# Nanobody design against a bacterial winged helix-turn-helix transcriptional regulator

Target sequence: MSEWTFLTNHARVLMQLANQSQITARDLSSLIGITERSVRSIIADLEAEGYIEKLKEGRRVNYKIHTKLPFRHPTQKDHSIEKLLKALGCKPAK

Starting nanobody (the binder, numbered sequentially): QVQLQESGGGLVQAGGSLRLSCAASGNIDSSSFKGWYRQAPGKEREFVAGITSKGVAGYADSVKGRFTISRDNAKNTVYLQMNSLKPEDTAVYYCAVERLNYYYGYSDDYYWGQGTQVTVSS

Here is the predicted structure of the unmutated complex.
């Protein structure tokens, strides 16, 4: 039987960016178990659709998550991605 | 203190167009996410459209292809162009802007306007 999980790697990257400041592509690669190239591709996808916005402060890189945007698949289009993050224990900034 | 003022609502026939404006005063960070929500009688407030500081827009499925969000940084204003309006679009439309107090992750703290009525007749 093929092995499967409930979340895509896009969702995994998104969750890590929501929980950690200054996380690098190398960190994400180690945590998720995919290549750095794949991580950068996922970040580019998320940026292109407006889910994240990169913020540079000198050499520090952080990401804002724009959680009011909806899911992309038609079966979840009526829900914002905020529901995903909150369901998985990600807390909003104070 | 930030104040948001919506304008451009009104009565229009089905198939018509309206353009909503939301002018912001006060100290708003240019990186703030800005958006439009709406609330019809007896329904919960729902997301309509949002736009990032870089101009990337997202839309609710029900309005995709008919509505366009845009921003004018020089005027500190966000717009919602609403085309091909349907009676189902009848609602009070609210402007919302993220309150700035974070450098990573997300926020659920927003400034809200008072709303503008859009009514679409058959």
């Amino acid at each position: 039987m093929s092995e499967w999980t409930f979340l895509t790697n896009h969702a995994r990257v998104l969750m890590q960016l929501a929980n950690q400041s200054q996380i690098t592509a190398r960190d994400l690669s180690s945590l998720i178990g995919i290549t750095e190239r794949s991580v950068r591709s996922i970040i580019a996808d998320l940026e292109a659709e407006g889910y994240i916005e990169k913020l540079k402060e000198g050499r520090r890189v952080n990401y804002k998550i724009h959680t009011k945007l909806p899911f992309r698949h038609p079966t979840q289009k009526d829900h914002s991605i905020e529901k995903l993050l909150k369901a998985l224990g990600c807390k909003p900034a104070k | 203190q930030v104040q948001l003022q919506e304008s451009g609502g009104g009565l229009v026939q089905a198939g018509g167009s309206l353009r909503l404006s939301c002018a912001a005063s006060g100290n708003i960070d240019s990186s703030s996410f800005k958006g439009w929500y709406r609330q019809a009688p007896g329904k919960e407030r729902e997301f309509v459209a949002g736009i990032t500081s870089k101009g990337v827009a997202g839309y609710a499925d029900s309005v995709k292809g008919r509505f366009t969000i845009s921003r004018d940084n020089a005027k500190n204003t966000v717009y919602l162009q609403m085309n091909s309006l349907k009676p189902e679009d009848t609602a009070v439309y609210y402007c919302a802007v993220e309150r700035l107090n974070y450098y990573y992750g997300y926020s659920d703290d927003y400034y809200w306007g008072q709303g503008t009525q859009v009514t679409v007749s058959s």

All structures and binding outcomes here are computed predictions, with no measurements behind them.

## 1. Positions 31, 100 and 102

Each step modifies the incumbent, the best design so far. This one changes S to L at position 31 (CDR1), and L to R at 100 and Y to E at 102 (CDR3). S31 grazes target E53 and K64, L100 grazes K64, and Y102 packs against K64 and A93.

The variant looks like a worse binder in prediction and is dropped. It has no reliable pose; losing the ring at 102 may contribute.

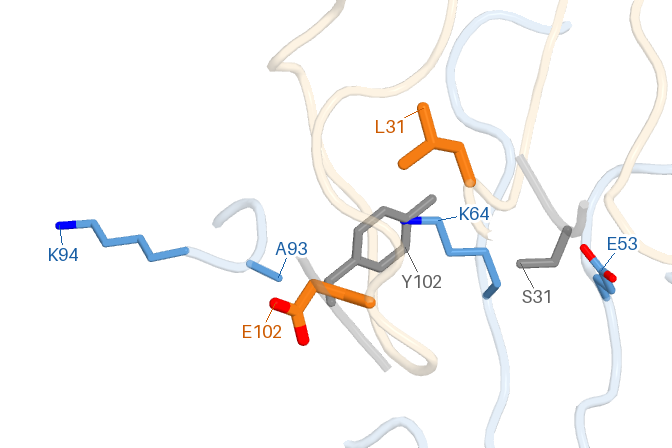
Y to E at 102 and S to L at 31 near target E53, K64 and A93, with old side chains gray, new ones orange and target residues blue. Throughout, dashed lines are the polar contacts of just the one model drawn; only those that persist from model to model count as bonds in the text.

## 2. Positions 33, 58 and 108

The substitutions are F to W at position 33, G to M at 58 (CDR2) and D to L at 108 (CDR3). F33 rests on target H66 and L69, G58 brushes L69, and D108 forms a salt bridge with target K86, near E82 and P92.

Predicted affinity is lower than the incumbent's. No dependable pose emerges, perhaps because of added bulk around target L69 or the lost charge pair.

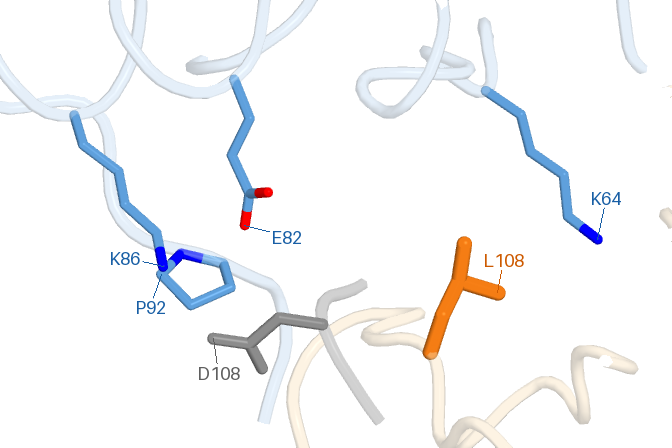
D to L at 108, overlaid on the earlier pose, with target E82, K86 and P92.

## 3. Positions 100 and 103

In CDR3, L becomes I at position 100 and Y becomes S at 103. L100 lightly touches target K64, while Y103 skims L55, E57, N62 and Y63.

Modelled binding is enhanced, and the variant becomes the incumbent. Both positions keep their faint contacts, and binder K54 now packs on target E53. The ring at 103 appears dispensable, but these contacts do little to explain the gain.

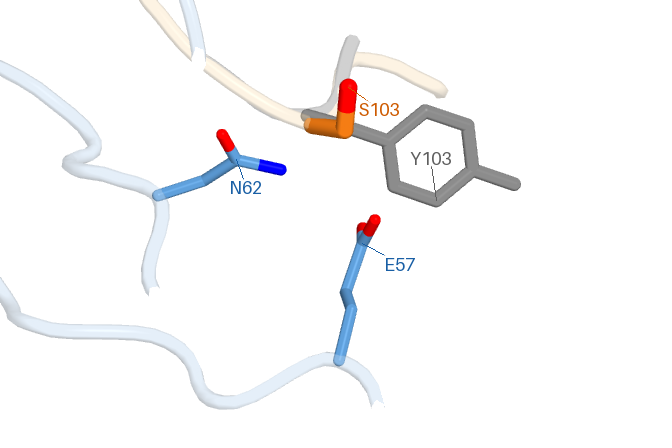
Y to S at 103 beside target E57 and N62.

## 4. Positions 54, 106 and 108

This step changes K to R at position 54, Y to K at 106 and D to N at 108. K54 meets target E53 and the backbone of target K54. Y106 lies among target I65, T67, L85, K91 and P92, and D108 pairs with K86.

The result is much poorer predicted binding, without a credible pose. Placing a positive charge in a partly nonpolar site flanked by lysines, while removing a nearby acid, is plausibly costly.

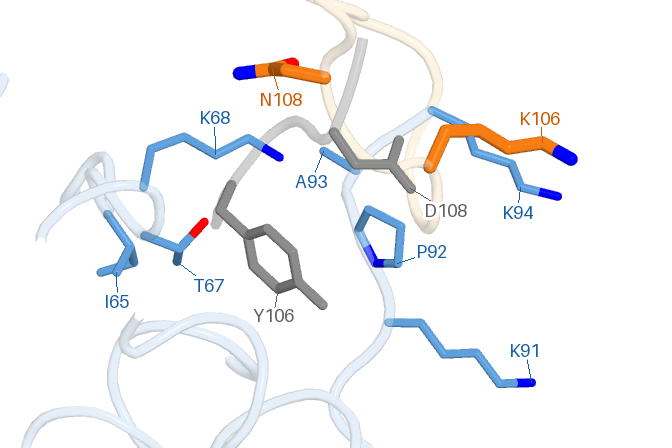
Y to K at 106 and D to N at 108, overlaid on the earlier pose, near target I65, T67, K68 and P92.

## 5. Positions 33, 34 and 105

Here F becomes L at position 33, K becomes M at 34 and G becomes A at 105. F33 covers target H66 and L69, K34 has no persistent contact, and G105 makes backbone hydrogen bonds with target Y63 and I65.

The computed outcome is a gain, and all three substitutions are carried forward. L33 keeps the same partners and M34 stays off the interface. A105 retains the bond to I65 and packs against Y63 and I65. Its methyl group may fill a small hollow, although its contribution is not isolated.

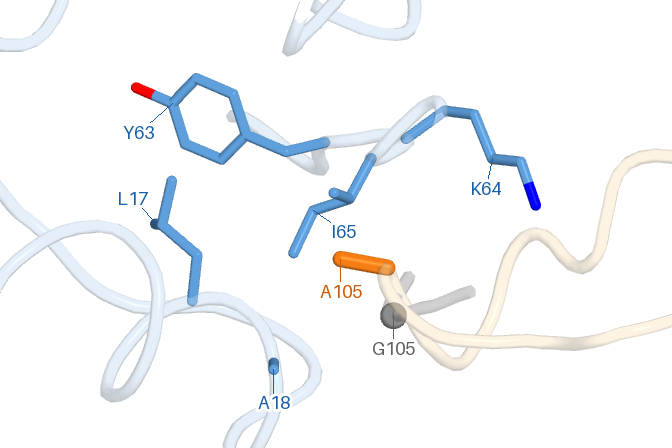
G to A at 105 among target A18, Y63 and I65.

## 6. Positions 32, 53 and 106

The step replaces S with Y at position 32, S with H at 53 and Y with N at 106. S32 grazes target H66, and S53 hydrogen-bonds to target E53. Y106 now bonds to target E82 and nestles among A18, T67, L85 and C90 to P92.

The variant is predicted to be a far worse binder than the incumbent. Its placement is uncertain; asparagine probably cannot fill the tyrosine's site, and both enlarged serine positions could add crowding.

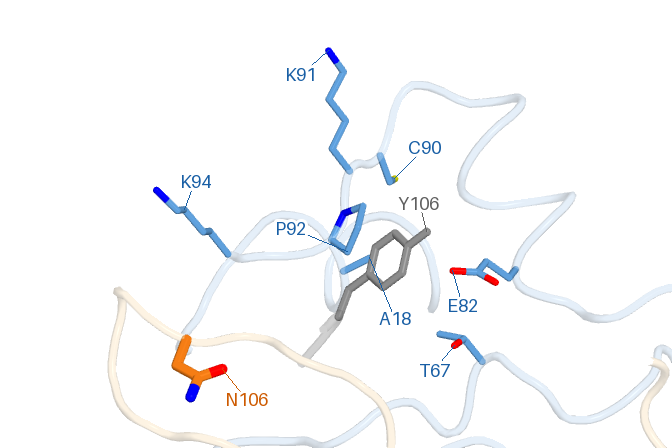
Y to N at 106, overlaid on the earlier pose, with target T67, E82 and P92.

## 7. Positions 33 and 108

L changes to Y at position 33, and D to G at 108. L33 sits on target H66 and L69, while D108 now pairs with target K68 and packs on P92.

Expected affinity is far lower, and no convincing complex forms. Glycine removes the salt bridge and may loosen CDR3, while tyrosine may suit the L69 patch poorly.

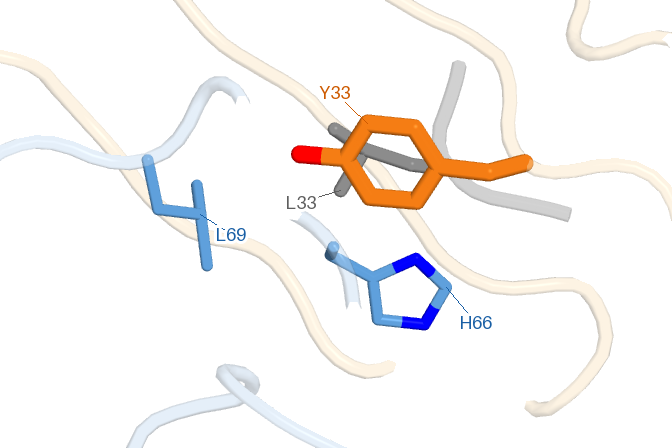
L to Y at 33 with target H66 and L69.

## 8. Positions 31, 99 and 102

The substitutions are S to N at position 31, R to K at 99 and Y to W at 102. S31 packs on target E53, R99 has no lasting contact, and Y102 has moved onto target L55 and E57.

Predicted binding is enhanced, making this the incumbent. N31 keeps its partner, and K99 remains uninvolved. W102 spreads across target strand residues E53 to L55 and N62 to K64. Binder K54 gains a salt bridge to target E53, while S53 loses its bond there. The broad indole ring is the likeliest, though unisolated, source of improvement.

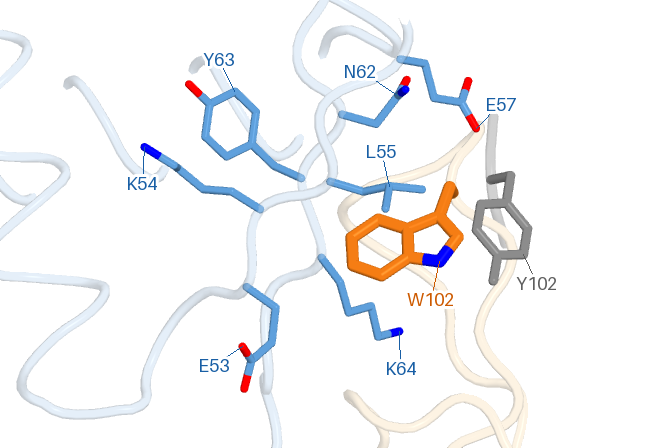
Y to W at 102 against target E53, L55, N62 and K64.

## 9. Positions 102 and 103

W returns to Y at position 102, and S becomes D at 103. W102 covers the target strands, whereas S103 only brushes target S21.

The prediction is much poorer binding, with no trustworthy pose. Reduced strand coverage is a plausible cause, though the new charge could also matter.

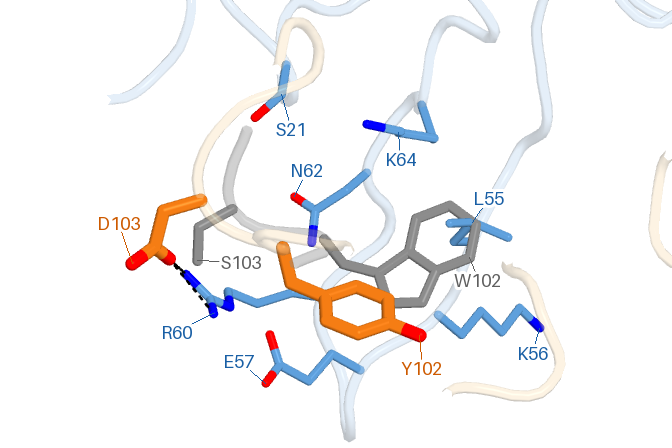
W to Y at 102 and S to D at 103 near target S21, L55 and N62.

## 10. Positions 56 and 108

This step changes V to D at position 56 (CDR2) and D to A at 108. V56 lies against target E49 and G50, and D108 pairs with target K68.

Relative to the incumbent, the computed outcome is a large loss. The pose is unresolved. An acid beside target E49 should be repelled, and alanine cannot keep the salt bridge.

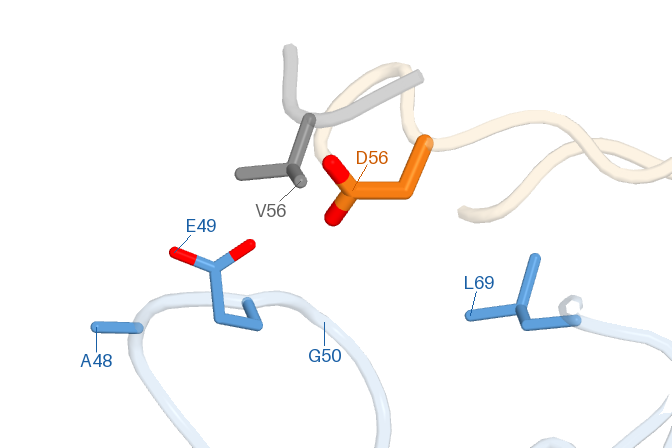
V to D at 56 with target E49 and G50.

## 11. Positions 56, 103 and 106

V becomes I at position 56, S becomes D at 103 and Y becomes W at 106. V56 touches target E49 and G50, S103 skims S21, and Y106 occupies the site between T67, E82 and P92.

The modelled variant looks neither better nor worse, so the incumbent stays. I56 keeps its contacts, and D103 makes a backbone hydrogen bond with target S21. W106 fills much the same site, bonding to T67 instead of E82. Tolerance of D103 here points to position 102 as the main problem in step 9.

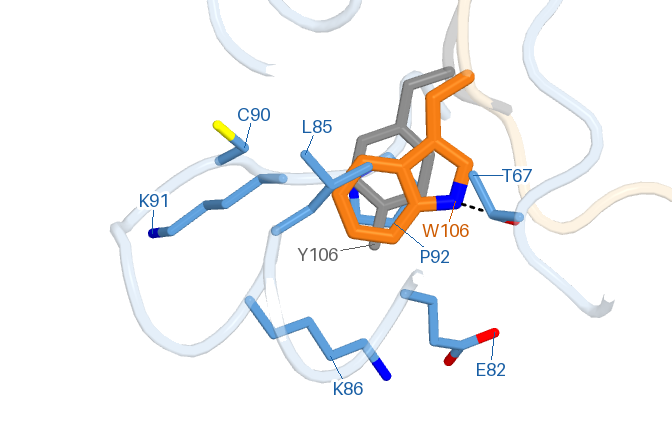
Y to W at 106 among target T67, E82, L85 and P92.

## 12. Positions 58, 59 and 105

The substitutions are G to N at position 58, Y to R at 59 and A to L at 105. G58 and Y59 lie at the fringe of target P70, with G58 also near L69; A105 fits against Y63 and I65.

Predicted affinity is far below the incumbent's, and the pose shifts. N58 reaches target L69 and the E49 backbone, while R59 finds no stable partner. L105 touches target A18 and loses the backbone bond to I65, suggesting that leucine is too large here.

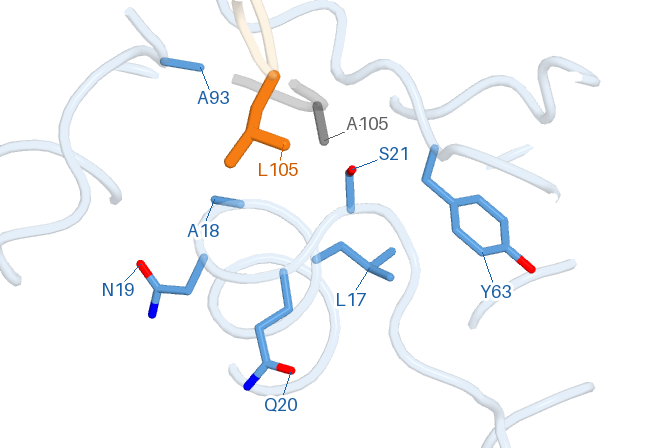
A to L at 105 near target A18 and Y63.

## 13. Positions 102, 103 and 106

Here W becomes Y at position 102, S becomes Y at 103 and Y becomes W at 106. W102 spans the target strands, S103 grazes target S21, and Y106 bonds to target E82.

Computed binding is diminished. Y103 and W106 make the same contacts as D103 and W106 in step 11, but Y102 holds no steady contact, again implicating the loss of W102.

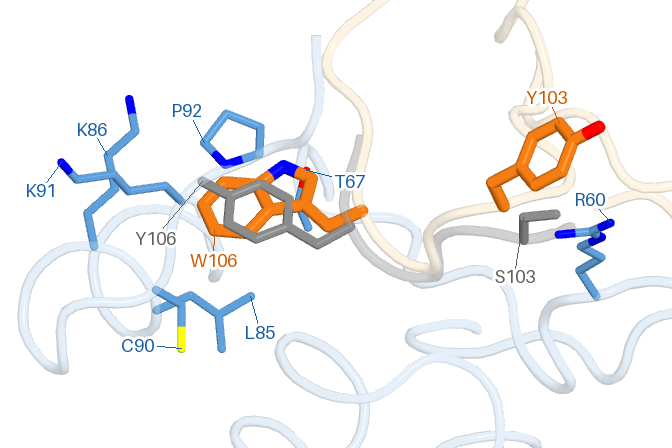
Y to W at 106 and S to Y at 103, with target R60, T67, L85 and P92.

## 14. Positions 106 and 109

Y changes to M at position 106, and D to Y at 109. Y106 is lodged between target T67, L85 and P92; D109 has no regular partner.

Much poorer binding is predicted. Neither new residue keeps hold of the target, and binder D108 loses its salt bridge to target K68. A flexible nonpolar chain seems unable to replace the ring at 106.

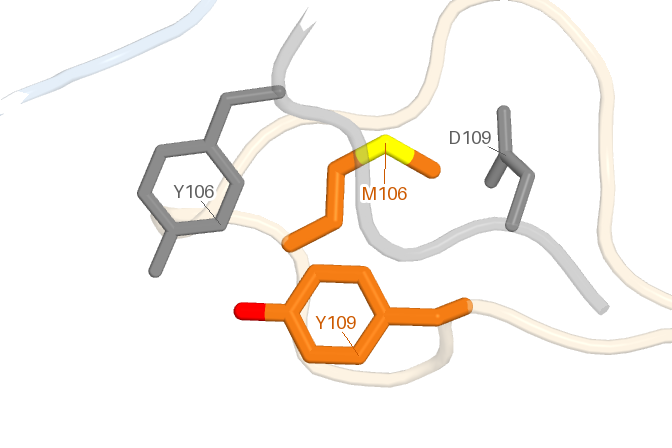
Y to M at 106 and D to Y at 109, with the old binder overlaid on the new pose and no target residue near enough to draw.

## 15. Positions 100, 104 and 109

The step changes I to V at position 100, Y to F at 104 and D to N at 109. I100 packs on target K64, Y104 on target A93, and D109 makes no sustained contact.

The modelled outcome is a large loss, with no reliable placement. The contacts do not explain why such conservative substitutions cost so much.

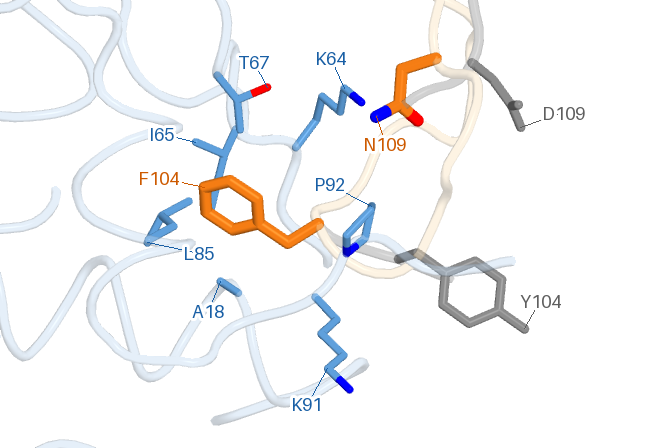
Y to F at 104 and D to N at 109, overlaid on the earlier pose, with target K64, K91 and P92.

## 16. Positions 59, 105 and 106

Y becomes R at position 59, A becomes N at 105 and Y becomes R at 106. Y59 brushes target P70, A105 abuts Y63 and I65, and Y106 fills the site beside L85.

This looks like a far worse binder in prediction, lacking a settled pose. Asparagine may crowd position 105, and arginine probably suits the aromatic site poorly.

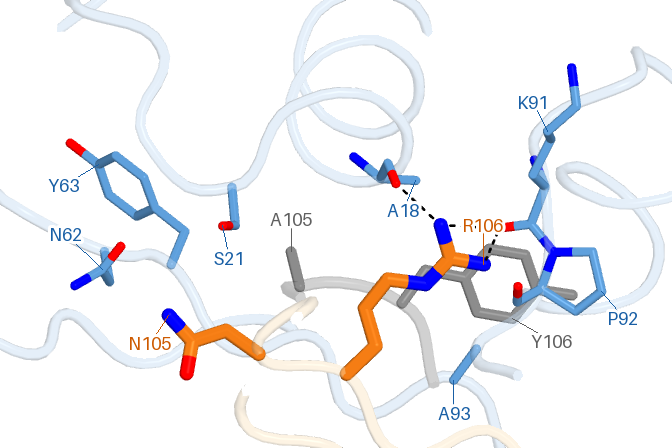
Y to R at 106 and A to N at 105 near target A18, Y63 and P92.

## 17. Positions 102 and 104

The substitutions are W to L at position 102 and Y to W at 104. W102 lies across the target strands, and Y104 rests on target A93.

Expected affinity is far lower than the incumbent's. W104 still meets A93, but L102 packs only on target L55, with a backbone hydrogen bond to S21. The smaller footprint likely accounts for the decline.

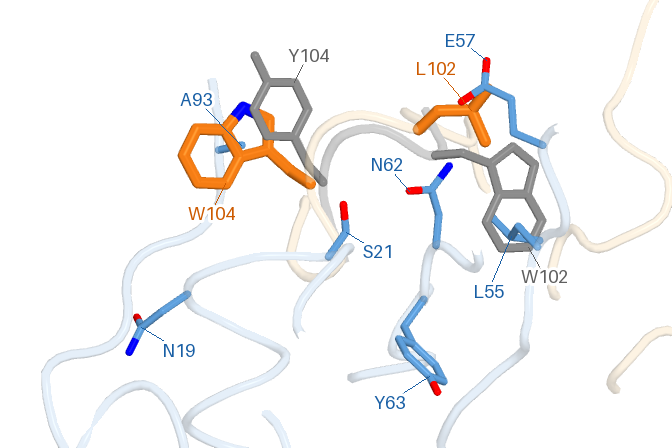
W to L at 102 and Y to W at 104 with target S21, L55 and A93.

## 18. Positions 33 and 107

L changes to E at position 33, and S to G at 107. L33 contacts target H66 and L69, while S107 hydrogen-bonds to target K64.

Predicted binding is sharply diminished, and the pose is indeterminate. Burying a charge against target L69 and removing the serine hydroxyl could each contribute.

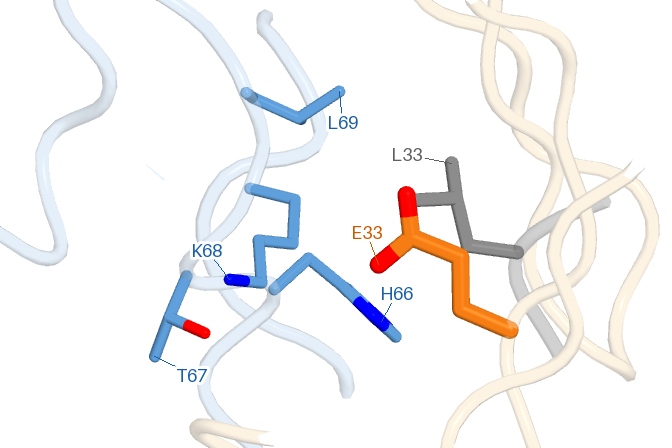
L to E at 33 beside target H66 and L69.

## 19. Positions 33, 106 and 108

Here L returns to F at position 33, Y becomes E at 106 and D becomes E at 108. L33 packs on target H66 and L69, Y106 bonds to E82, and D108 pairs with K68.

The computed result is much poorer binding, without a dependable pose. Since the starting design accommodates F33, the likelier cause is replacing the ring at 106 with an acid near target E82.

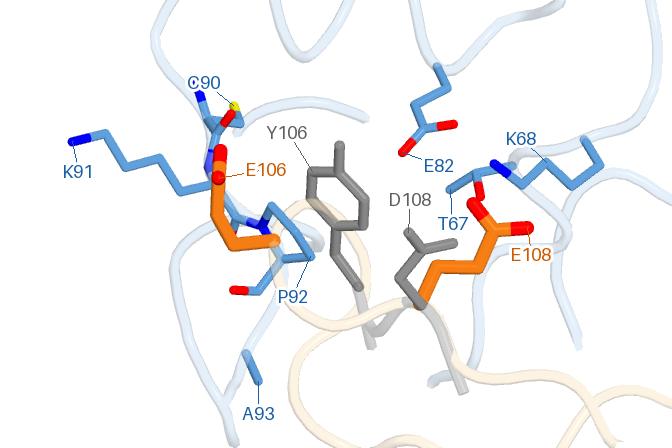
Y to E at 106 and D to E at 108, overlaid on the earlier pose, with target K68, E82 and P92.

## What the predictions favor

The best design is that of step 8, which also carries the substitutions of steps 3 and 5. It is predicted to bind far better than the starting nanobody, with a confidently modelled interface.

Final sequence: QVQLQESGGGLVQAGGSLRLSCAASGNIDSNSLMGWYRQAPGKEREFVAGITSKGVAGYADSVKGRFTISRDNAKNTVYLQMNSLKPEDTAVYYCAVEKINWSYAYSDDYYWGQGTQVTVSS

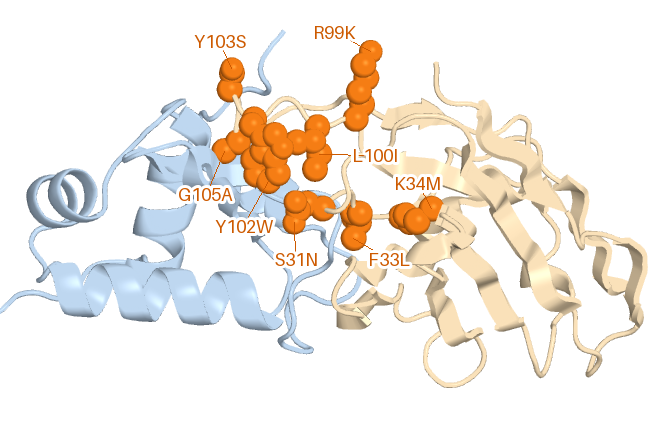
The final complex, with the target pale blue, the binder pale orange and side chains that differ from the start as orange spheres.

Because substitutions came in groups, individual preferences remain inferences. The predictions favor two aromatic anchors in CDR3: tryptophan at 102 across the target strands, and tyrosine or tryptophan at 106 beside target T67, L85 and P92. Between them, position 105 suits a small residue, preferably alanine, that preserves the backbone bond to target I65, while 103 is permissive.

Around these anchors, the models favor leucine at 33 against target H66 and L69, valine or isoleucine at 56 against E49 and G50, and aspartate at 108 near a target lysine. They disfavor smaller residues at 102, nonaromatic residues at 106, bulk at 105, acids at 33 or 56, and replacement of binder D108.